The binder covers a mostly helical surface of a protein from Enterobacter kobei annotated as a cytochrome. Aromatic and aliphatic side chains lie exposed there, with polar and charged ones alongside. All the structures and binding outcomes here come from computation, not from measurement.

Target sequence: MNFEEMISALTPHREEVSIKGFKFYARPMTVQEFGEFFYAGKSEKDRNDLMILNCIQNEAGEKVFTDIEQISKLYTTVRSQLAHAVTKASILSDESPDETEKN

Starting binder sequence: NRFRRAGRLLAREGRRLVREAVGDPSSPLYREGMAVVDEFLRRVEAPEGPDRVALFDLVRDLVLSLAARGLRPAAVRLYRRAMREIERAAQ

Modelled complex:
Amino acid sequence: MNFEEMISALTPHREEVSIKGFKFYARPMTVQEFGEFFYAGKSEKDRNDLMILNCIQNEAGEKVFTDIEQISKLYTTVRSQLAHAVTKASILSDESPDETEKN
Amino acid sequence: NRFRRAGRLLAREGRRLVREAVGDPSSPLYREGMAVVDEFLRRVEAPEGPDRVALFDLVRDLVLSLAARGLRPAAVRLYRRAMREIERAAQ
Repeated sequence: MNFEEMISALTPHREEVSIKGFKFYARPMTVQEFGEFFYAGKSEKDRNDLMILNCIQNEAGEKVFTDIEQISKLYTTVRSQLAHAVTKASILSDESPDETEKN
Repeated sequence: NRFRRAGRLLAREGRRLVREAVGDPSSPLYREGMAVVDEFLRRVEAPEGPDRVALFDLVRDLVLSLAARGLRPAAVRLYRRAMREIERAAQ
């Protein structure tokens, strides 16, 4: 196993979501982002928007949204789907195959 | 409101999962976990009541707040249950 294979295996999987034919990719939040968004007293609305701003990417891994005001213009159903993808990537994807979770 | 009813069920489940995960009611973590669930329930009981999207937003906030406090296994189980219950309430 070479270094690049090791780094690839340690890179978290992204959750793909398709909305009206547009593809988005949600990376998991980091530990720092979890604390900053969900522990530090941010308002409920800002928390979801910060997840989307920071974690929603295009296929190449670039952030799709660059300004939180762009998030505030999304329809609530779209915003909810994107936030769901980030949540799924952040707390559900590490429950992949049982054998790989054990030491 | 079927989404308010689903929200109440999820709050009961959330409390059960916090009790299972922490066990000790005198623990700060137990109190913090219960406080997060209590805030969720308060929002579910708002006069307007949630629709499907609003309930999902409330659940997400609850689940991620539990996960941020180190209660990830409870948060995961609750989110999986919530996806089923919200879908059922939407039928």

The binder meets this surface mainly through its third and fourth helices. Every substitution is made in the binder and judged against the working design, the best one so far.

## Design 1: Phe56Asn + Tyr79Asn

The Phe56Asn + Tyr79Asn variant gives a large loss in predicted affinity. Phe56, on helix 3, only grazes the target's Ser80, but Tyr79, on helix 4, hydrogen-bonds to the target's His84 and rests against His84, Thr87 and Leu92. The variant has no reliable pose. Losing the tyrosine is the likelier cause, though the pair is not separated.

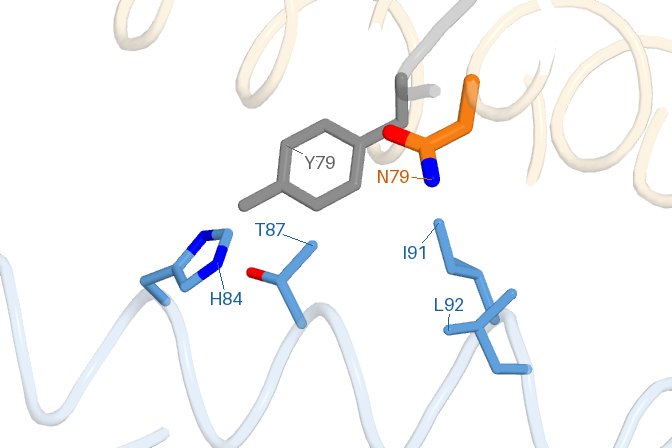
Tyr79Asn, with the old side chain gray, the new one orange, and the target's His84, Thr87, Ile91 and Leu92 blue. Throughout, dashed lines are the polar contacts of just the one model drawn; a bond that most other predictions lack is treated as absent in the text.

## Design 2: Asp61Arg

With Asp61Arg, the binder may well bind far less avidly. Asp61, on helix 3, forms a salt bridge with the target's Arg47. Arginine puts a positive charge beside that same residue, presumably turning attraction into repulsion, and the binder's Ala68 and Arg69 lose their hold on the target's Phe38.

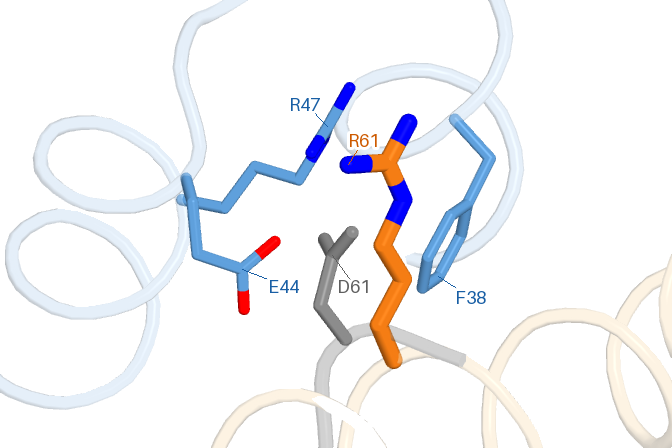
Asp61Arg near the target's Phe38, Glu44 and Arg47.

## Design 3: Arg72Ala + Tyr79Ile

Once Arg72Ala + Tyr79Ile is introduced, the binder is expected to bind much more loosely. Arg72, on helix 4, lies against the target's Ile91 and pairs with its Asp94. Alanine has neither the reach nor the charge, and isoleucine cannot supply Tyr79's hydrogen bond. No dependable pose emerges, and either change could be responsible.

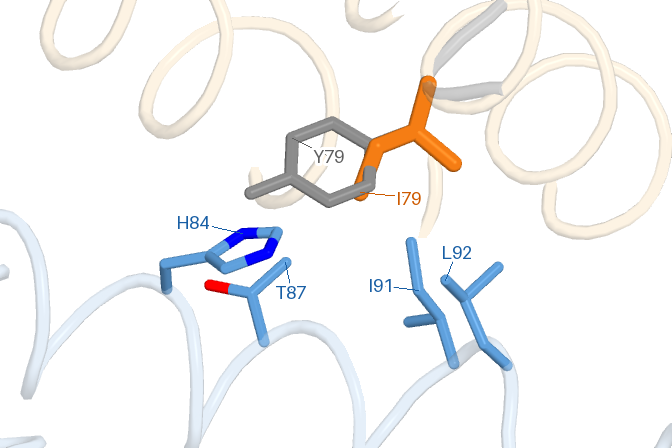
Tyr79Ile laid onto the earlier pose, with the target's His84, Thr87, Ile91 and Leu92.

## Design 4: Arg43Tyr

Arg43Tyr brings a loss in predicted affinity. Arg43, on helix 2, just brushes the target's Glu44, and tyrosine finds no lasting partner. Contacts shift elsewhere: the binder's Asp57 gains a hydrogen bond to the target's Ser80, while Arg69 loses one to the target's backbone. So marginal a position does not readily explain the result.

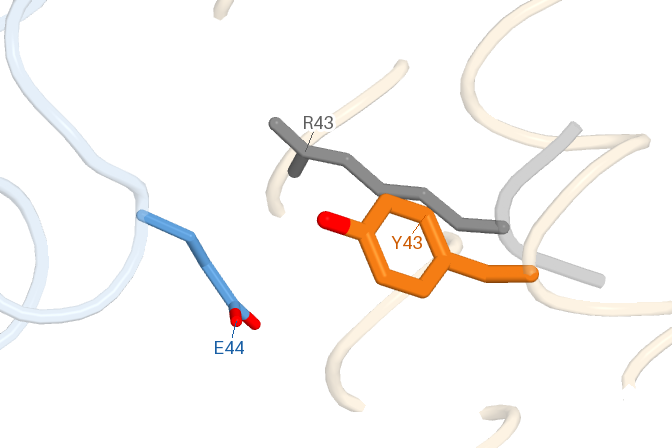
Arg43Tyr beside the target's Glu44.

## Design 5: Asp61Trp

With Asp61Trp, binding is likely to be far less avid in the model. The indole settles against the target's Phe38, but the salt bridge to Arg47 is gone, and the binder's Ala67, Ala68 and Arg69 all lose contacts with the target's Phe34 or Phe38. The new aromatic contact apparently cannot make up for the missing acid.

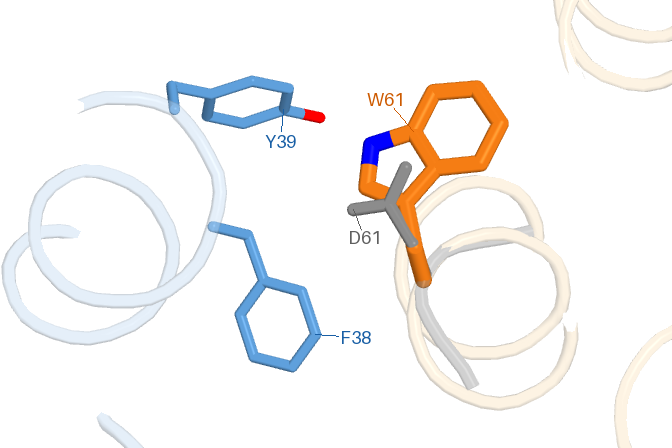
Asp61Trp, the old binder laid onto the new pose, with the target's Phe38 and Tyr39.

## Design 6: Arg69Lys

Once Arg69Lys is made, the modelled binder binds more loosely. Arg69, on helix 3, hydrogen-bonds to the backbone of the target's Phe38 and lies against Tyr39. Lysine keeps the charge but holds neither contact, and the binder's Ala67 and Ala68 lose packing too. The longer reach and flat guanidinium of arginine seem to be what counts.

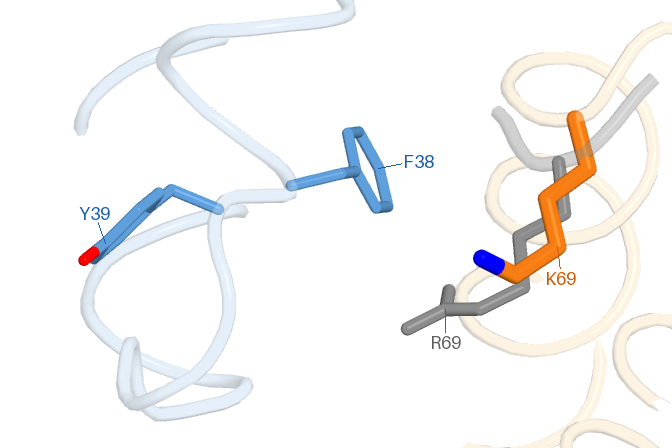
Arg69Lys beside the target's Phe38 and Tyr39.

## Design 7: Leu64Arg + Val76Ile

Leu64Arg + Val76Ile gives a steep drop in predicted affinity. Leu64, on helix 3, nestles among the target's Met29, Phe34, Phe38, Met51, Thr87 and Ile91, while Val76, on helix 4, touches the target's Ile91, Leu92 and Glu95. The variant cannot be placed with confidence. Burying a charge in that greasy pocket is the obvious suspect, although the isoleucine is not tested alone.

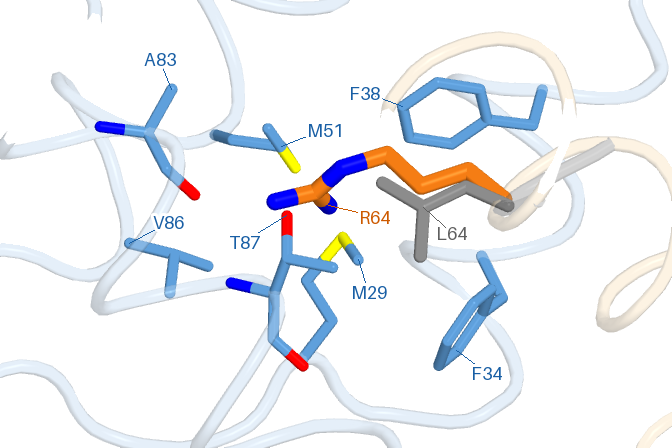
Leu64Arg laid onto the earlier pose, with target residues including Met29, Phe34, Phe38, Met51 and Thr87.

## Design 8: Leu58Tyr

With Leu58Tyr, the binder is predicted to bind more avidly, and this becomes the working design. Neither side chain at this helix 3 position makes a steady contact with the target, so the contacts offer no explanation. An effect on how the helix sits within the binder is conceivable.

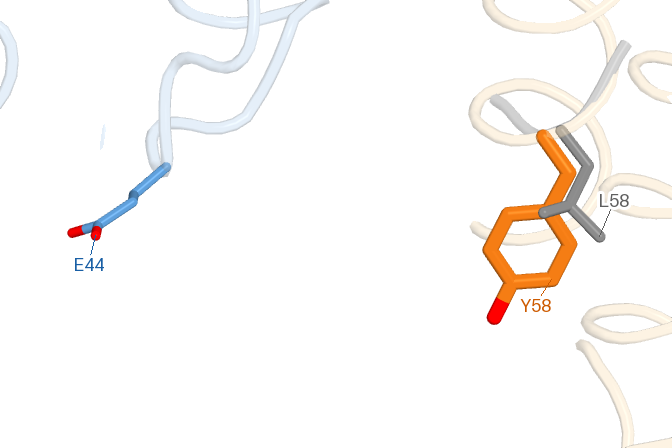
Leu58Tyr, shown with the target's Glu44.

## Design 9: Arg60Phe + Glu87Arg

Once Arg60Phe + Glu87Arg is added, the binder is computed to bind more tightly, and both are carried forward. Arg60, on helix 3, hydrogen-bonds to the target's Asn48 and touches Ala83. Phenylalanine gives up that bond but spreads across the target's Ala83, His84 and Thr87, and the binder's Asp57 gains a hydrogen bond to the target's Ser80. Binder position 87, on helix 4, has no steady target contact either way. The ring's packing is a plausible source of the gain, but neither substitution is isolated.

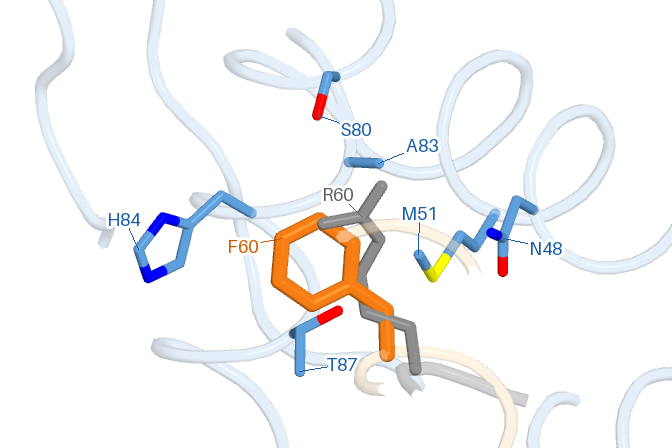
Arg60Phe among the target's Asn48, Met51, Ser80, Ala83, His84 and Thr87.

## Design 10: Asp57Tyr + Arg72Glu

Asp57Tyr + Arg72Glu produces a large loss in predicted affinity, with no trustworthy pose. Asp57, on helix 3, pairs with the target's Arg79 and hydrogen-bonds to Ser80. The binder's Arg72 lies on the target's Ile91 and bonds to its backbone. Tyrosine removes one charge and glutamate reverses the other, so either could do the damage.

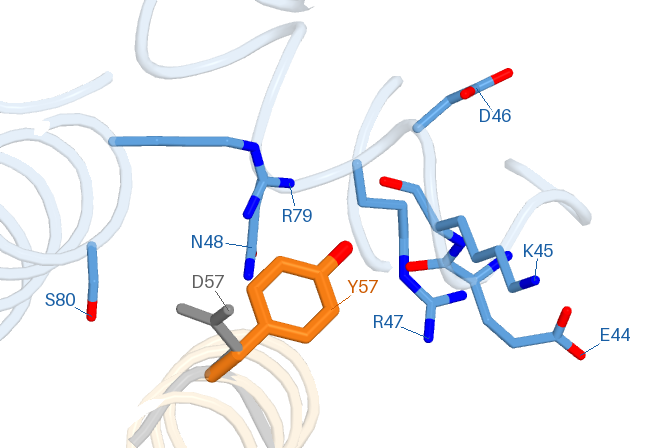
Asp57Tyr laid onto the earlier pose, with target residues including Arg47, Asn48, Arg79 and Ser80.

## Design 11: Arg72Ile + Arg80Lys

With Arg72Ile + Arg80Lys, we can expect far less avid binding. Isoleucine keeps neither of Arg72's contacts with the target's Ile91. Further along helix 4, Arg80 only skims the target's Leu92, whereas lysine finds a salt bridge to its Glu99. Every variant lacking Arg72 so far fares badly, which implicates that residue, though each carries a second change.

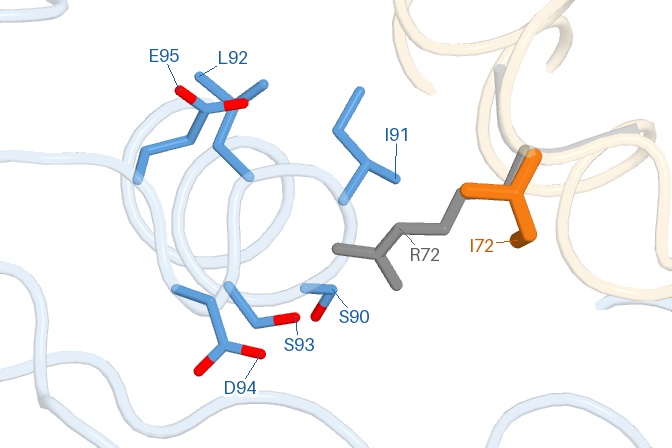
Arg72Ile beside the target's stretch from Ser90 to Glu95.

## Design 12: Asp61His

Once Asp61His is in place, predicted binding is much looser. Histidine touches the target's Glu44 and Arg47 and even hydrogen-bonds to the latter, but the salt bridge is lost, as is the bond from the binder's Asp57 to the target's Ser80. Taken with arginine and tryptophan, this suggests that position 61 needs a small, negatively charged side chain.

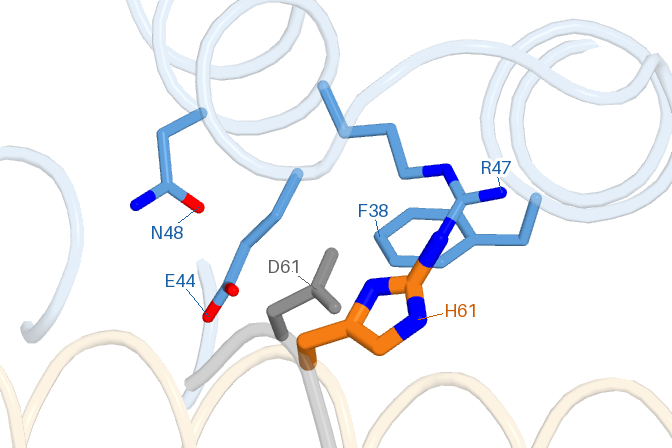
Asp61His with the target's Phe38, Glu44, Arg47 and Asn48.

## Design 13: Ser65Phe

Ser65Phe causes a large fall in predicted affinity. Ser65, on helix 3, scarcely reaches the target's Phe38 and Arg47, and phenylalanine presses against both. The binder's Ala68 gains a backbone hydrogen bond to the target's Tyr39, but Asp57 loses its links to the target's Arg79 and Ser80. The ring may be wedging the helix out of position.

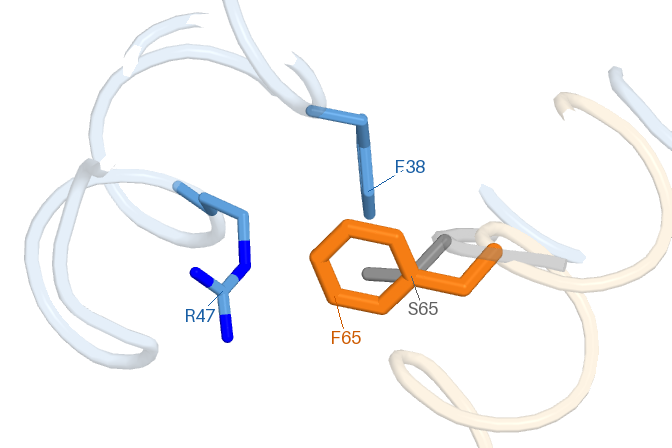
Ser65Phe beside the target's Phe38 and Arg47.

## Design 14: Phe56Ser

With Phe56Ser, the modelled binder may well bind more avidly, and the substitution joins the working design. Serine, like phenylalanine, only grazes the target's Ser80, but the binder's Val53 now also reaches the target's Thr77. Shedding bulk may let this end of helix 3 settle closer. It also strengthens the suspicion that Tyr79Asn was the trouble in design 1.

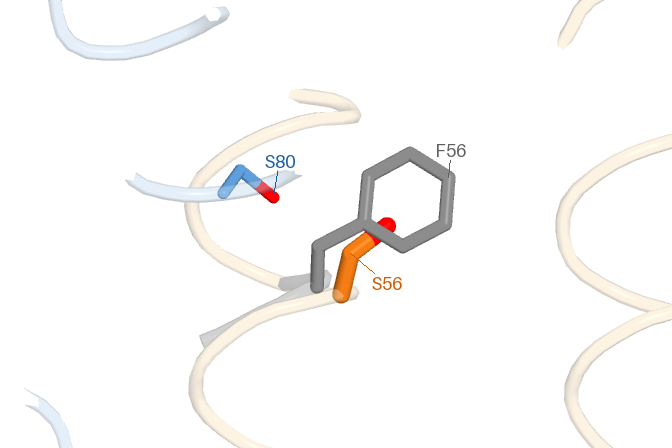
Phe56Ser beside the target's Ser80.

## Design 15: Ser65Leu

Once Ser65Leu is introduced, the binder is predicted to bind far more loosely. Leucine fills the space against the target's Phe38 and Arg47 that serine hardly enters. The binder's Ala68 comes off Phe38, and Asp57 loses a backbone hydrogen bond to the target's Asn48. As with phenylalanine, there seems to be too little room for a large hydrophobic group.

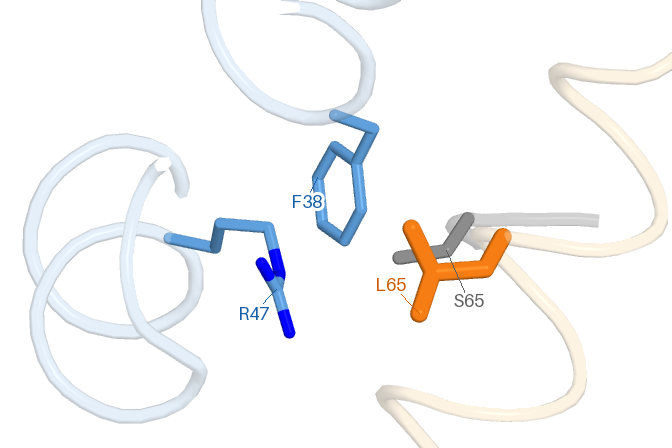
Ser65Leu beside the target's Phe38 and Arg47.

## Design 16: Phe60Asn

Phe60Asn gives a large loss in predicted affinity. Asparagine still touches the target's His84 and Thr87 and adds a hydrogen bond to Thr87, but it no longer covers Ala83, which both arginine and phenylalanine reach. The binder's Asp57 also loses its backbone bond to the target's Asn48. Broad packing appears to be worth more here than an extra hydrogen bond.

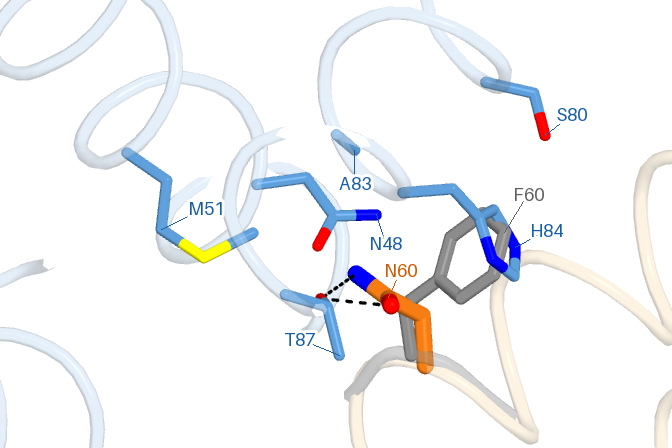
Phe60Asn among the target's Asn48, Met51, Ser80, Ala83, His84 and Thr87.

## The resulting binder

The best overall is design 14, which carries Phe56Ser + Leu58Tyr + Arg60Phe + Glu87Arg. Its interface is modelled with confidence, and its predicted binding is far better than that of the starting binder.

Final sequence: NRFRRAGRLLAREGRRLVREAVGDPSSPLYREGMAVVDEFLRRVEAPEGPDRVALSDYVFDLVLSLAARGLRPAAVRLYRRAMREIRRAAQ

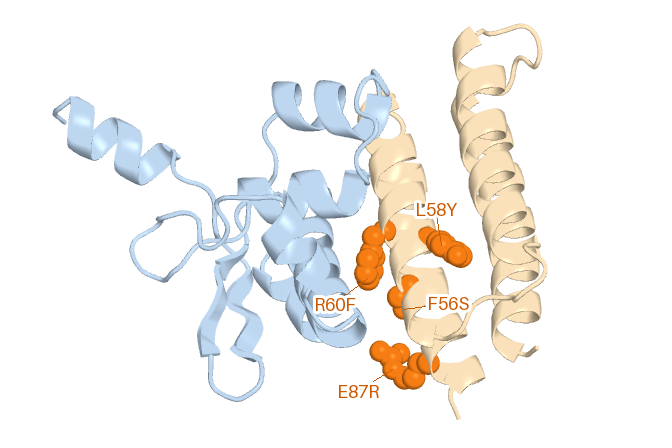
The final complex, with the target pale blue, the binder pale orange, and side chains that differ from the start as orange spheres.

## What this target wants

The predictions favor a nonpolar center on helix 3. The binder's Leu64 fills the pocket made by the target's Met29, Phe34, Phe38, Met51 and Thr87, Ala67 and Ala68 lie against its phenylalanines, and Phe60 covers its Ala83, His84 and Thr87.

Around that center they favor specific polar partners: Asp61 for the target's Arg47, Asp57 for its Arg79 and Ser80, and Arg69, rather than lysine, for its Phe38 backbone and Tyr39. On helix 4, Arg72 engages the target's Ile91 and Asp94, Val76 its Ile91 and Leu92, and Tyr79 its His84. The case for binder positions 57, 64, 72, 76 and 79 rests only on contacts and paired substitutions.

Serine suits binder positions 56 and 65, and tyrosine is favored at 58 for reasons the contacts do not reveal. The predictions argue against bulk at 65, a short polar residue at 60, loss of the acid at 61 and, probably, a charge at 64. A new contact is seldom worth having here if it displaces those that already seat helix 3.